# Mutations in a minibinder against D-alanyl-D-alanine dipeptidase

The target is a D-alanyl-D-alanine dipeptidase from the FCB group of bacteria. Its site spans helices and loops, where aromatic and aliphatic side chains lie beside charged ones.

Target sequence: MQIQEPGKTPELAPIGSFEQSLVDQGLVDIQEVDPTIYVDLKYSTTDNFFGEDVYQELTRAYLPLDVAEELKTANELLKFDYPDYRLLVFDAVRPHRIQTILWEALDSIPPLNRKAFVADPALGSLHNYGCAVDLSIYDVRADTLLDMGTKYDYFGHLAYPRKEEEMLLSGQLNEKQIANRRILRKMMGKAGFTPINSEWWHFNTTSLAVAKEKYKLIE

Starting minibinder, 94 residues: SKAAISRQMALIAEAARRGDLAEYERLMLELVRTFGDEVRVLLYVILESGNPYVDEAEQDMDDDTDEDEKARLALRRKLFDITAAIYNERWVLQ

Predicted structure:
Amino acid sequence: MQIQEPGKTPELAPIGSFEQSLVDQGLVDIQEVDPTIYVDLKYSTTDNFFGEDVYQELTRAYLPLDVAEELKTANELLKFDYPDYRLLVFDAVRPHRIQTILWEALDSIPPLNRKAFVADPALGSLHNYGCAVDLSIYDVRADTLLDMGTKYDYFGHLAYPRKEEEMLLSGQLNEKQIANRRILRKMMGKAGFTPINSEWWHFNTTSLAVAKEKYKLIE
Amino acid sequence: SKAAISRQMALIAEAARRGDLAEYERLMLELVRTFGDEVRVLLYVILESGNPYVDEAEQDMDDDTDEDEKARLALRRKLFDITAAIYNERWVLQ
Repeated sequence: MQIQEPGKTPELAPIGSFEQSLVDQGLVDIQEVDPTIYVDLKYSTTDNFFGEDVYQELTRAYLPLDVAEELKTANELLKFDYPDYRLLVFDAVRPHRIQTILWEALDSIPPLNRKAFVADPALGSLHNYGCAVDLSIYDVRADTLLDMGTKYDYFGHLAYPRKEEEMLLSGQLNEKQIANRRILRKMMGKAGFTPINSEWWHFNTTSLAVAKEKYKLIE
Repeated sequence: SKAAISRQMALIAEAARRGDLAEYERLMLELVRTFGDEVRVLLYVILESGNPYVDEAEQDMDDDTDEDEKARLALRRKLFDITAAIYNERWVLQ
């Protein structure tokens, strides 16, 4: 058994006051809980849908301790069945400040015109409570993510778990891509996470109602 | 720039209300071509918050749903598909 400190350098880059507030609120760095989990925060790099680092003060992936332990369980199950596979996390706690930035984009649409584009604005995300994760599987031998058929944050039916059979029949997804998604869903499900039907990468640990009662909205 | 984006979005919204898919697409392509990354977040929020393919939408349509409501959902799905294709081509598939 090999124990490694997650993502830390010999000089231990200090966390800022915002990240310290997350730790003070009881959140943990997931790589400290399981150093074999990979992290690639897509909102903190230019390889996200915003084209800039929207997570300016967030450099690590954080979760409530109990959620981080569930994620560790999923990763251990994955490594047991597939010794070369590791979970790779794209997003975990998403501070509400970031959600506010996203909603401000709608200010560019005159109020009377917004119904043309959005039917039911979902307020609050399980990510804001640390009760959701976006992730894929990394193959350490091949040094690449498993082929899931789309990139993270792809919009459309190719990304929908509920559309996988239809996309297979149409040839837009193949059996290997669907099998890879099923590995992810199996391991996450055994650890207590629930998939959603519109994003293959997204998993919830609880409902929004329960999250609001039992977890803190992270500012 | 923000006022210009708002004016373009108003034109796009009018095309959407008319069900003019070709004009909607033309105006949306023009928006992306003109403003580039400035509208990426706007389009992301529209696609995420206005996705007419969310799981609950399939359960909302049954024999009791009136024909106008079914037509509105069908139109919104066509508009979403256009926006998603433009977004994906510019920021995801590259």

All structures and binding outcomes described here are computed, and none has been measured.

At the start, binder helix 1 rests against target I109, N113 and F117. Helix 3 reaches target F49, L102, W103, L106, F155 and Y160, while helix 4 covers target Y154 and F155. All mutations are in the binder.

## E56→A

With E56→A, predicted binding holds steady. Neither side chain at this helix 3 position keeps a contact with the target, although binder R40 loses its hydrogen bond to the backbone of target F49. The starting design is retained.

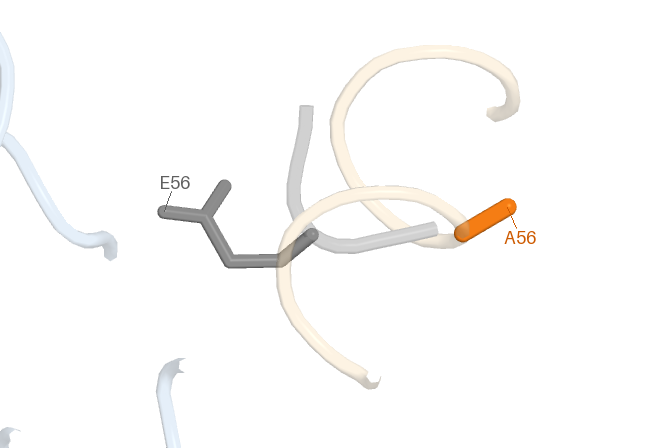
E56→A, with the old binder overlaid on the new pose, the old side chain gray and the new one orange; target residues, otherwise blue, are too distant to draw. The close-ups each come from a single predicted structure, whose polar contacts are dashed; the text counts only contacts that most of the models share.

## A84→V

A84→V makes no appreciable difference to modelled binding. Alanine and valine both lie against target F155 from helix 4, which suggests room for a little extra bulk but no benefit from it. Alanine stays.

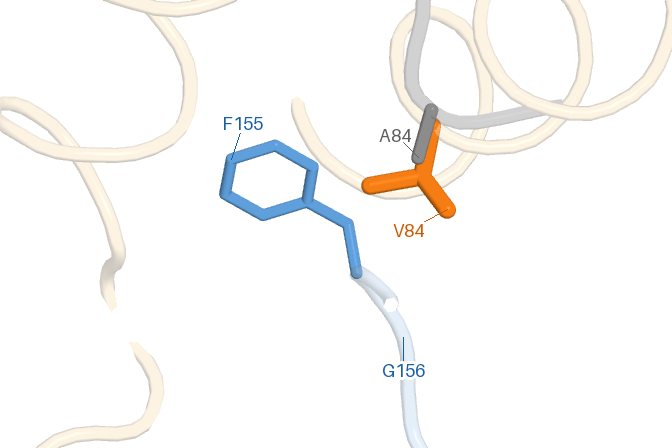
A84→V beside target F155 and G156.

## G50→L/A84→L

With G50→L/A84→L in place, binding is predicted to be weaker than for the best design so far. Beforehand, binder G50 in helix 3 grazes target F117, V118 and A119, and A84 meets target F155. The mutant cannot be placed reliably and is dropped. Crowding is plausible, but neither leucine can be singled out.

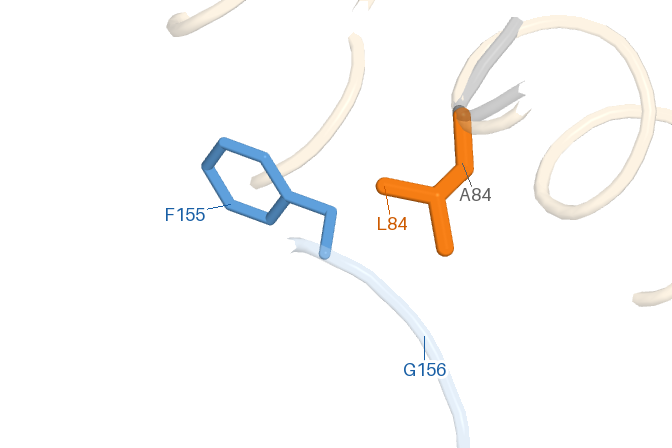
A84→L overlaid on the earlier design's pose, with target F155 and G156.

## R40→K

With R40→K, computed binding improves. The helix 3 arginine lies against target F49 and hydrogen-bonds to its backbone, whereas lysine finds no lasting partner. Farther along, binder N51 gains a hydrogen bond to target E199, and binder A57 and E58 reach target I196 and L126. The benefit may therefore come from the helix settling differently. K40 is carried forward.

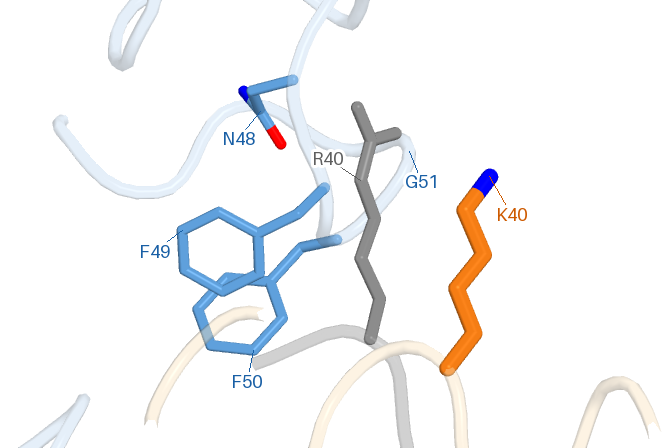
R40→K near target N48, F49, F50 and G51.

## Y44→F

Y44→F leaves predicted binding essentially unchanged. In helix 3, tyrosine hydrogen-bonds to target Y43 and D153 and touches F49 and F155. Phenylalanine keeps only the F155 contact, so the hydroxyl appears dispensable. The mutation is not adopted.

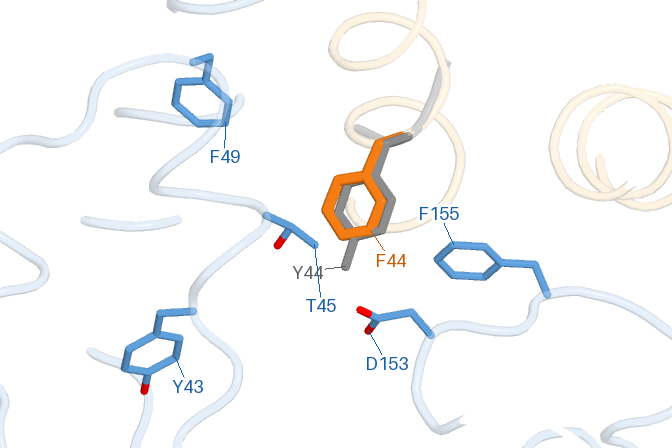
Y44→F among target Y43, F49, D153 and F155.

## L47→H/Y53→R

With L47→H/Y53→R in place, modelled binding is weaker than for the best design so far. In helix 3, leucine contacts target F155, and tyrosine contacts target Y160 and S198. The mutant's placement is uncertain, and it is discarded. More polar side chains may suit these aromatic partners poorly, though either mutation could be responsible.

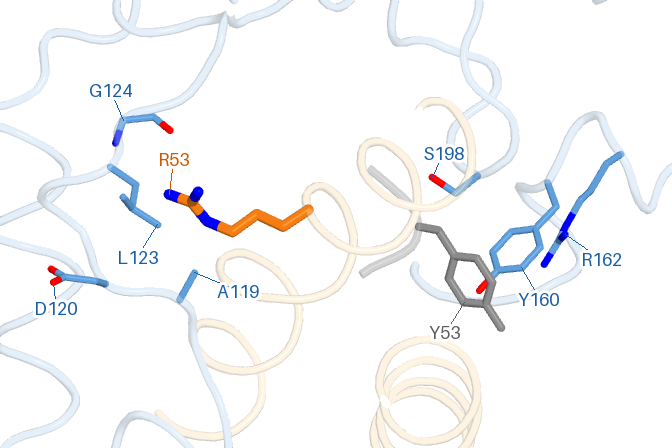
Y53→R overlaid on the earlier design's pose, near target A119, D120, Y160, R162 and S198.

## L42→N

With L42→N, expected binding holds steady. This helix 3 position gives up target L106, keeps I109 and gains a hydrogen bond to S108, which may offset the lost hydrophobic contact. Leucine is retained.

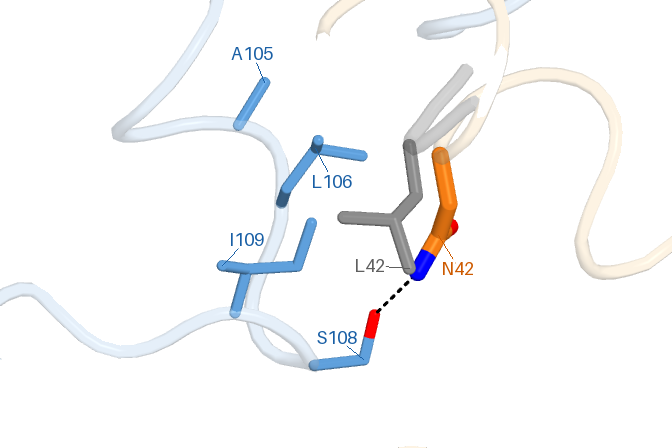
L42→N beside target A105, L106, S108 and I109.

## E48→K/V54→L

E48→K/V54→L makes predicted binding stronger. Both positions lie in helix 3. Glutamate forms a salt bridge with target R94, while lysine pairs with target D153 and rests against Y43 and F155, despite the positive R94 nearby. Valine only brushes target I196, S198 and E199, and leucine has no persistent contact. The lysine offers a plausible explanation, but the mutations are not tested separately. Both are carried forward.

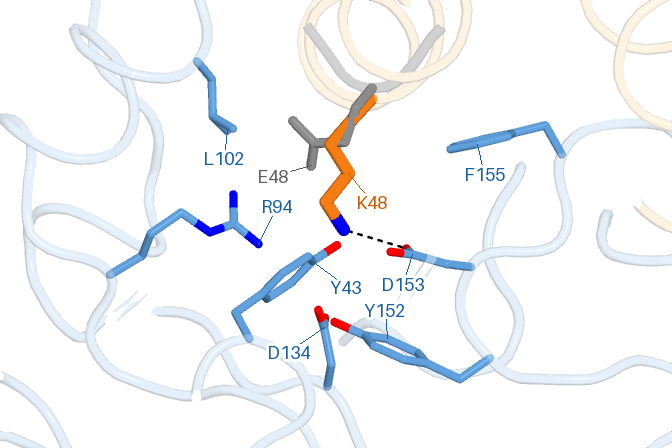
E48→K among target Y43, R94, D153 and F155.

## M61→A

With M61→A in place, computed binding is much stronger than for the best design so far. Neither residue at this loop position holds a target contact. Elsewhere, binder V41 gains target L102 and A105, and binder L42 gains A105, while S6, R17 and Y44 of the binder lose hydrogen bonds. The effect seems indirect, perhaps a better seating of helix 3. A61 is kept.

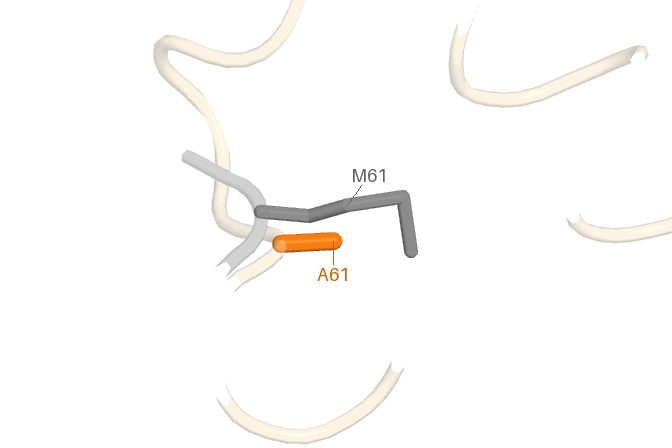
M61→A, with the old binder overlaid on the new pose and no target residue near enough to draw.

## N51→D

With N51→D, modelled binding weakens. Both helix 3 side chains touch and hydrogen-bond to target Y160, but the mutant loses a backbone hydrogen bond to it. Aspartate also brings a negative charge close to target E199, which is probably unfavorable. The mutant is set aside.

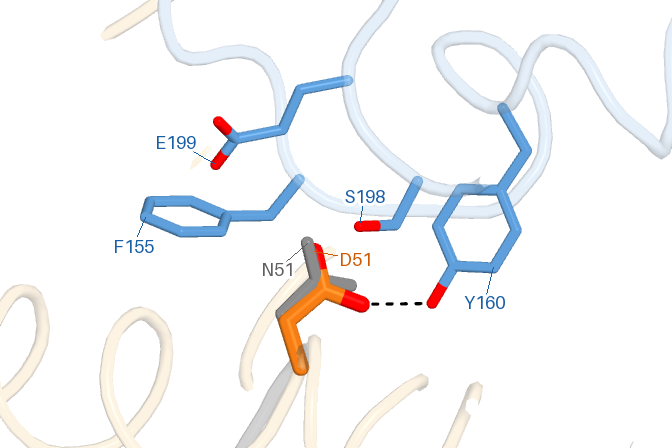
N51→D near target F155, Y160, S198 and E199.

## R17→K

R17→K makes no real difference to predicted binding. By this stage the helix 1 arginine has no stable partner, and lysine merely skims target L112 and N113, consistent with a peripheral position. Arginine stays.

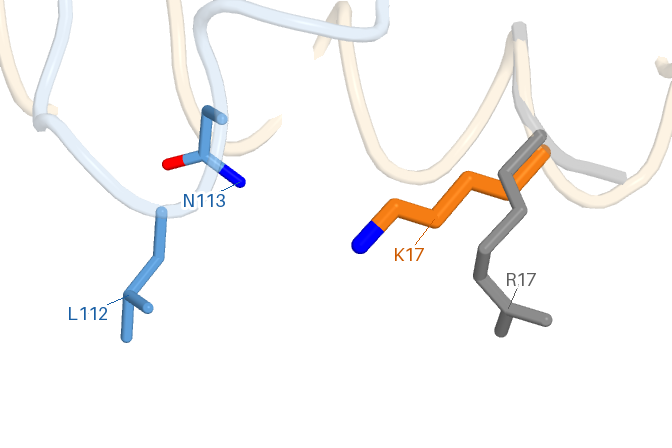
R17→K beside target L112 and N113.

## L47→T/E58→Y

With L47→T/E58→Y in place, expected binding is far weaker than for the best design so far. Threonine still meets target F155, though it offers less hydrophobic surface than leucine. Later in helix 3, glutamate hydrogen-bonds to target H157 and forms a salt bridge with R162, and tyrosine keeps neither. Either change could account for the drop, and neither is kept.

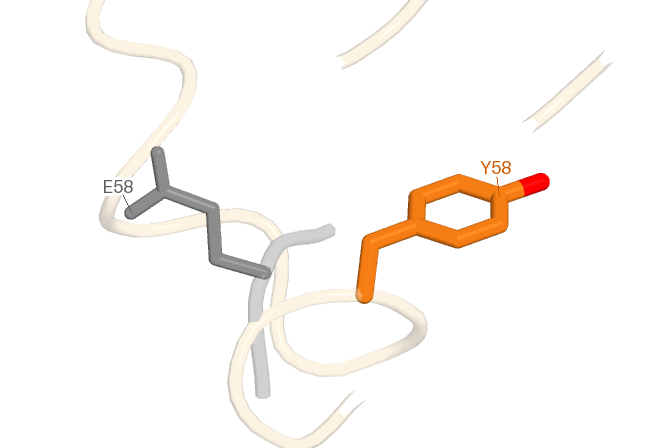
E58→Y, with the old binder overlaid on the new pose and no target residue within drawing range.

## S6→W

With S6→W, computed binding weakens sharply. The helix 1 serine grazes target S108 and P110, and tryptophan lies against target P110 and P111. Meanwhile, binder V41, L42 and S49 lose target L102, A105 and W103, respectively. The bulky ring may lever helix 3 away from this hydrophobic patch. Serine is retained.

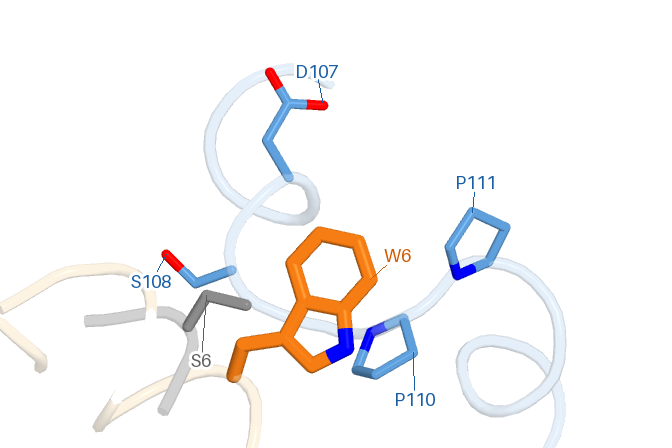
S6→W beside target D107, S108, P110 and P111.

## N51→Y

N51→Y makes predicted binding much weaker. Asparagine's hydrogen bonds to target Y160 disappear, and tyrosine finds no replacement partner. The salt bridge from binder K48 to target D153 also breaks, suggesting that the ring fits poorly and disturbs its surroundings. The mutant is dropped.

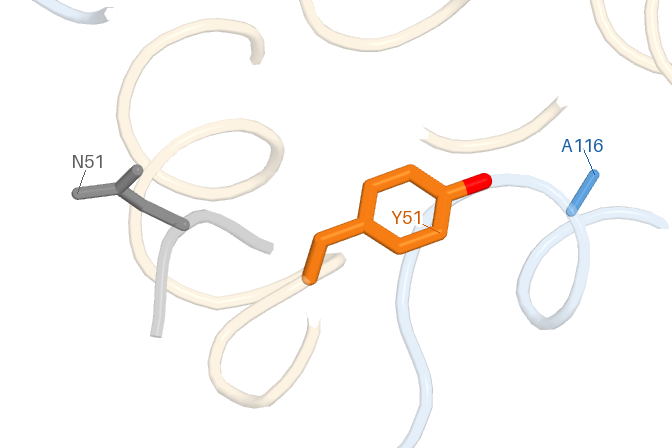
N51→Y near target A116, with the old binder overlaid on the new pose.

## Q59→N

With Q59→N in place, modelled binding is weaker than for the best design so far. The helix 3 glutamine lies against target R162 and N197 and hydrogen-bonds to the latter. Asparagine, one methylene shorter, scarcely reaches either, so length appears to matter. Glutamine stays.

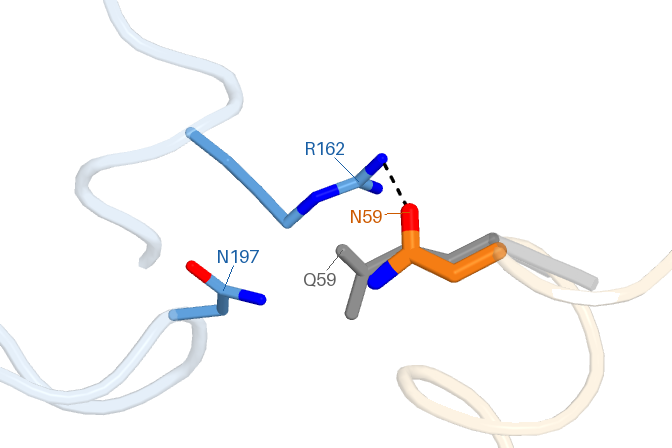
Q59→N beside target R162 and N197.

## G50→Q/N51→D/L93→N

With G50→Q/N51→D/L93→N, predicted binding improves. Where glycine has no lasting contact, glutamine rests on target F117 and hydrogen-bonds to its backbone. Aspartate again engages target Y160 while sitting near E199. At loop position 93, leucine's contact with target Y154 gives way to glancing ones with K151 and Y154. Since N51→D alone is unfavorable, the gain probably involves the other mutations, with Q50 plausible but unproven. All three are kept.

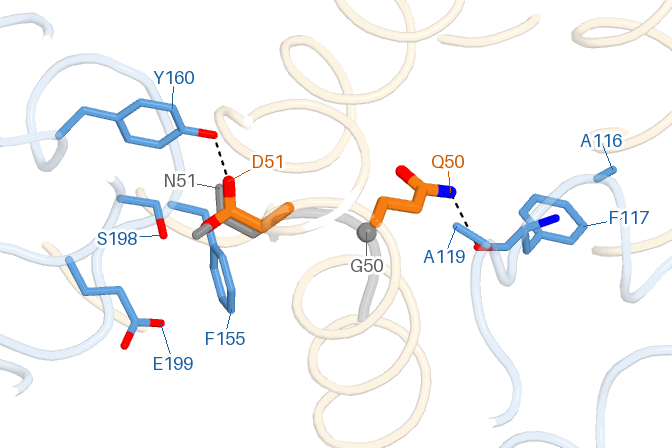
G50→Q and N51→D among target F117, A119, Y160 and E199.

## L47→K

L47→K makes computed binding far weaker. Lysine keeps leucine's contact with target F155 and adds a salt bridge to E199. However, binder K48 loses its bridge to target D153, and binder Y44 and I46 lose target F155 and I109. A charge within this hydrophobic cluster probably costs more than the new pairing returns. Leucine is retained.

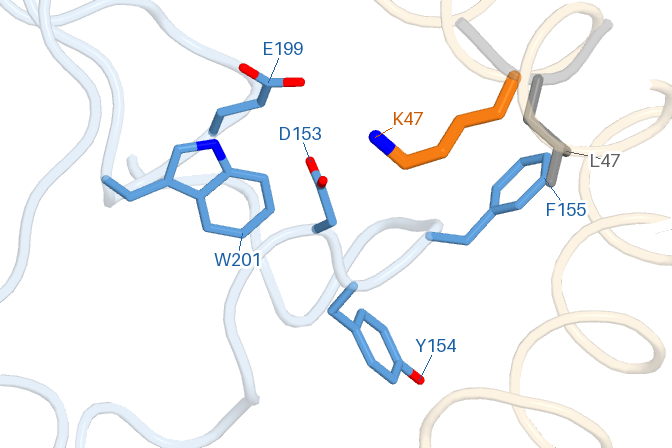
L47→K among target D153, Y154, F155, E199 and W201.

## R40→K/E48→K/G50→Q/N51→D/V54→L/M61→A/L93→N

The best design overall carries these seven mutations. It is predicted to bind far better than the starting design, with a confidently modelled interface.

Final sequence: SKAAISRQMALIAEAARRGDLAEYERLMLELVRTFGDEVKVLLYVILKSQDPYLDEAEQDADDDTDEDEKARLALRRKLFDITAAIYNERWVNQ

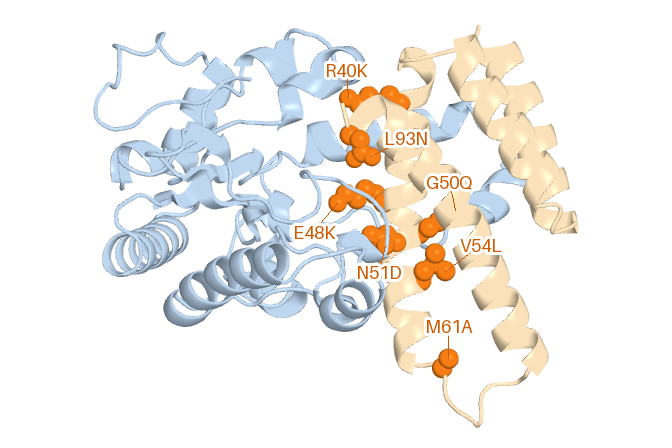
The final complex, with the target pale blue, the binder pale orange and side chains that differ from the start as orange spheres.

The predictions favor a hydrophobic interface centered on helix 3. Binder V41, L42 and V45 cover target L102, W103, A105 and L106, and binder M9 and I46 meet target I109 and F117. Target F155 is surrounded by binder Y44, L47, F80, A84 and Y87. Phenylalanine at 44, valine at 84 and asparagine at 42 are tolerated, whereas every mutant with a polar or charged residue at 47 fares worse, although only lysine is tested alone.

Around this core, the favored designs carry polar side chains of suitable charge and reach: lysine at 48 for target D153 and E199, glutamine at 50 for the F117 backbone, a compact hydrogen-bonding residue at 51 for Y160, glutamate at 58 for H157 and R162, and glutamine at 59 for N197. Lysine at 40 and alanine at 61 also help, apparently indirectly. The predictions argue against large aromatic rings at 6 and 51, a shorter side chain at 59 and a positive charge at 47.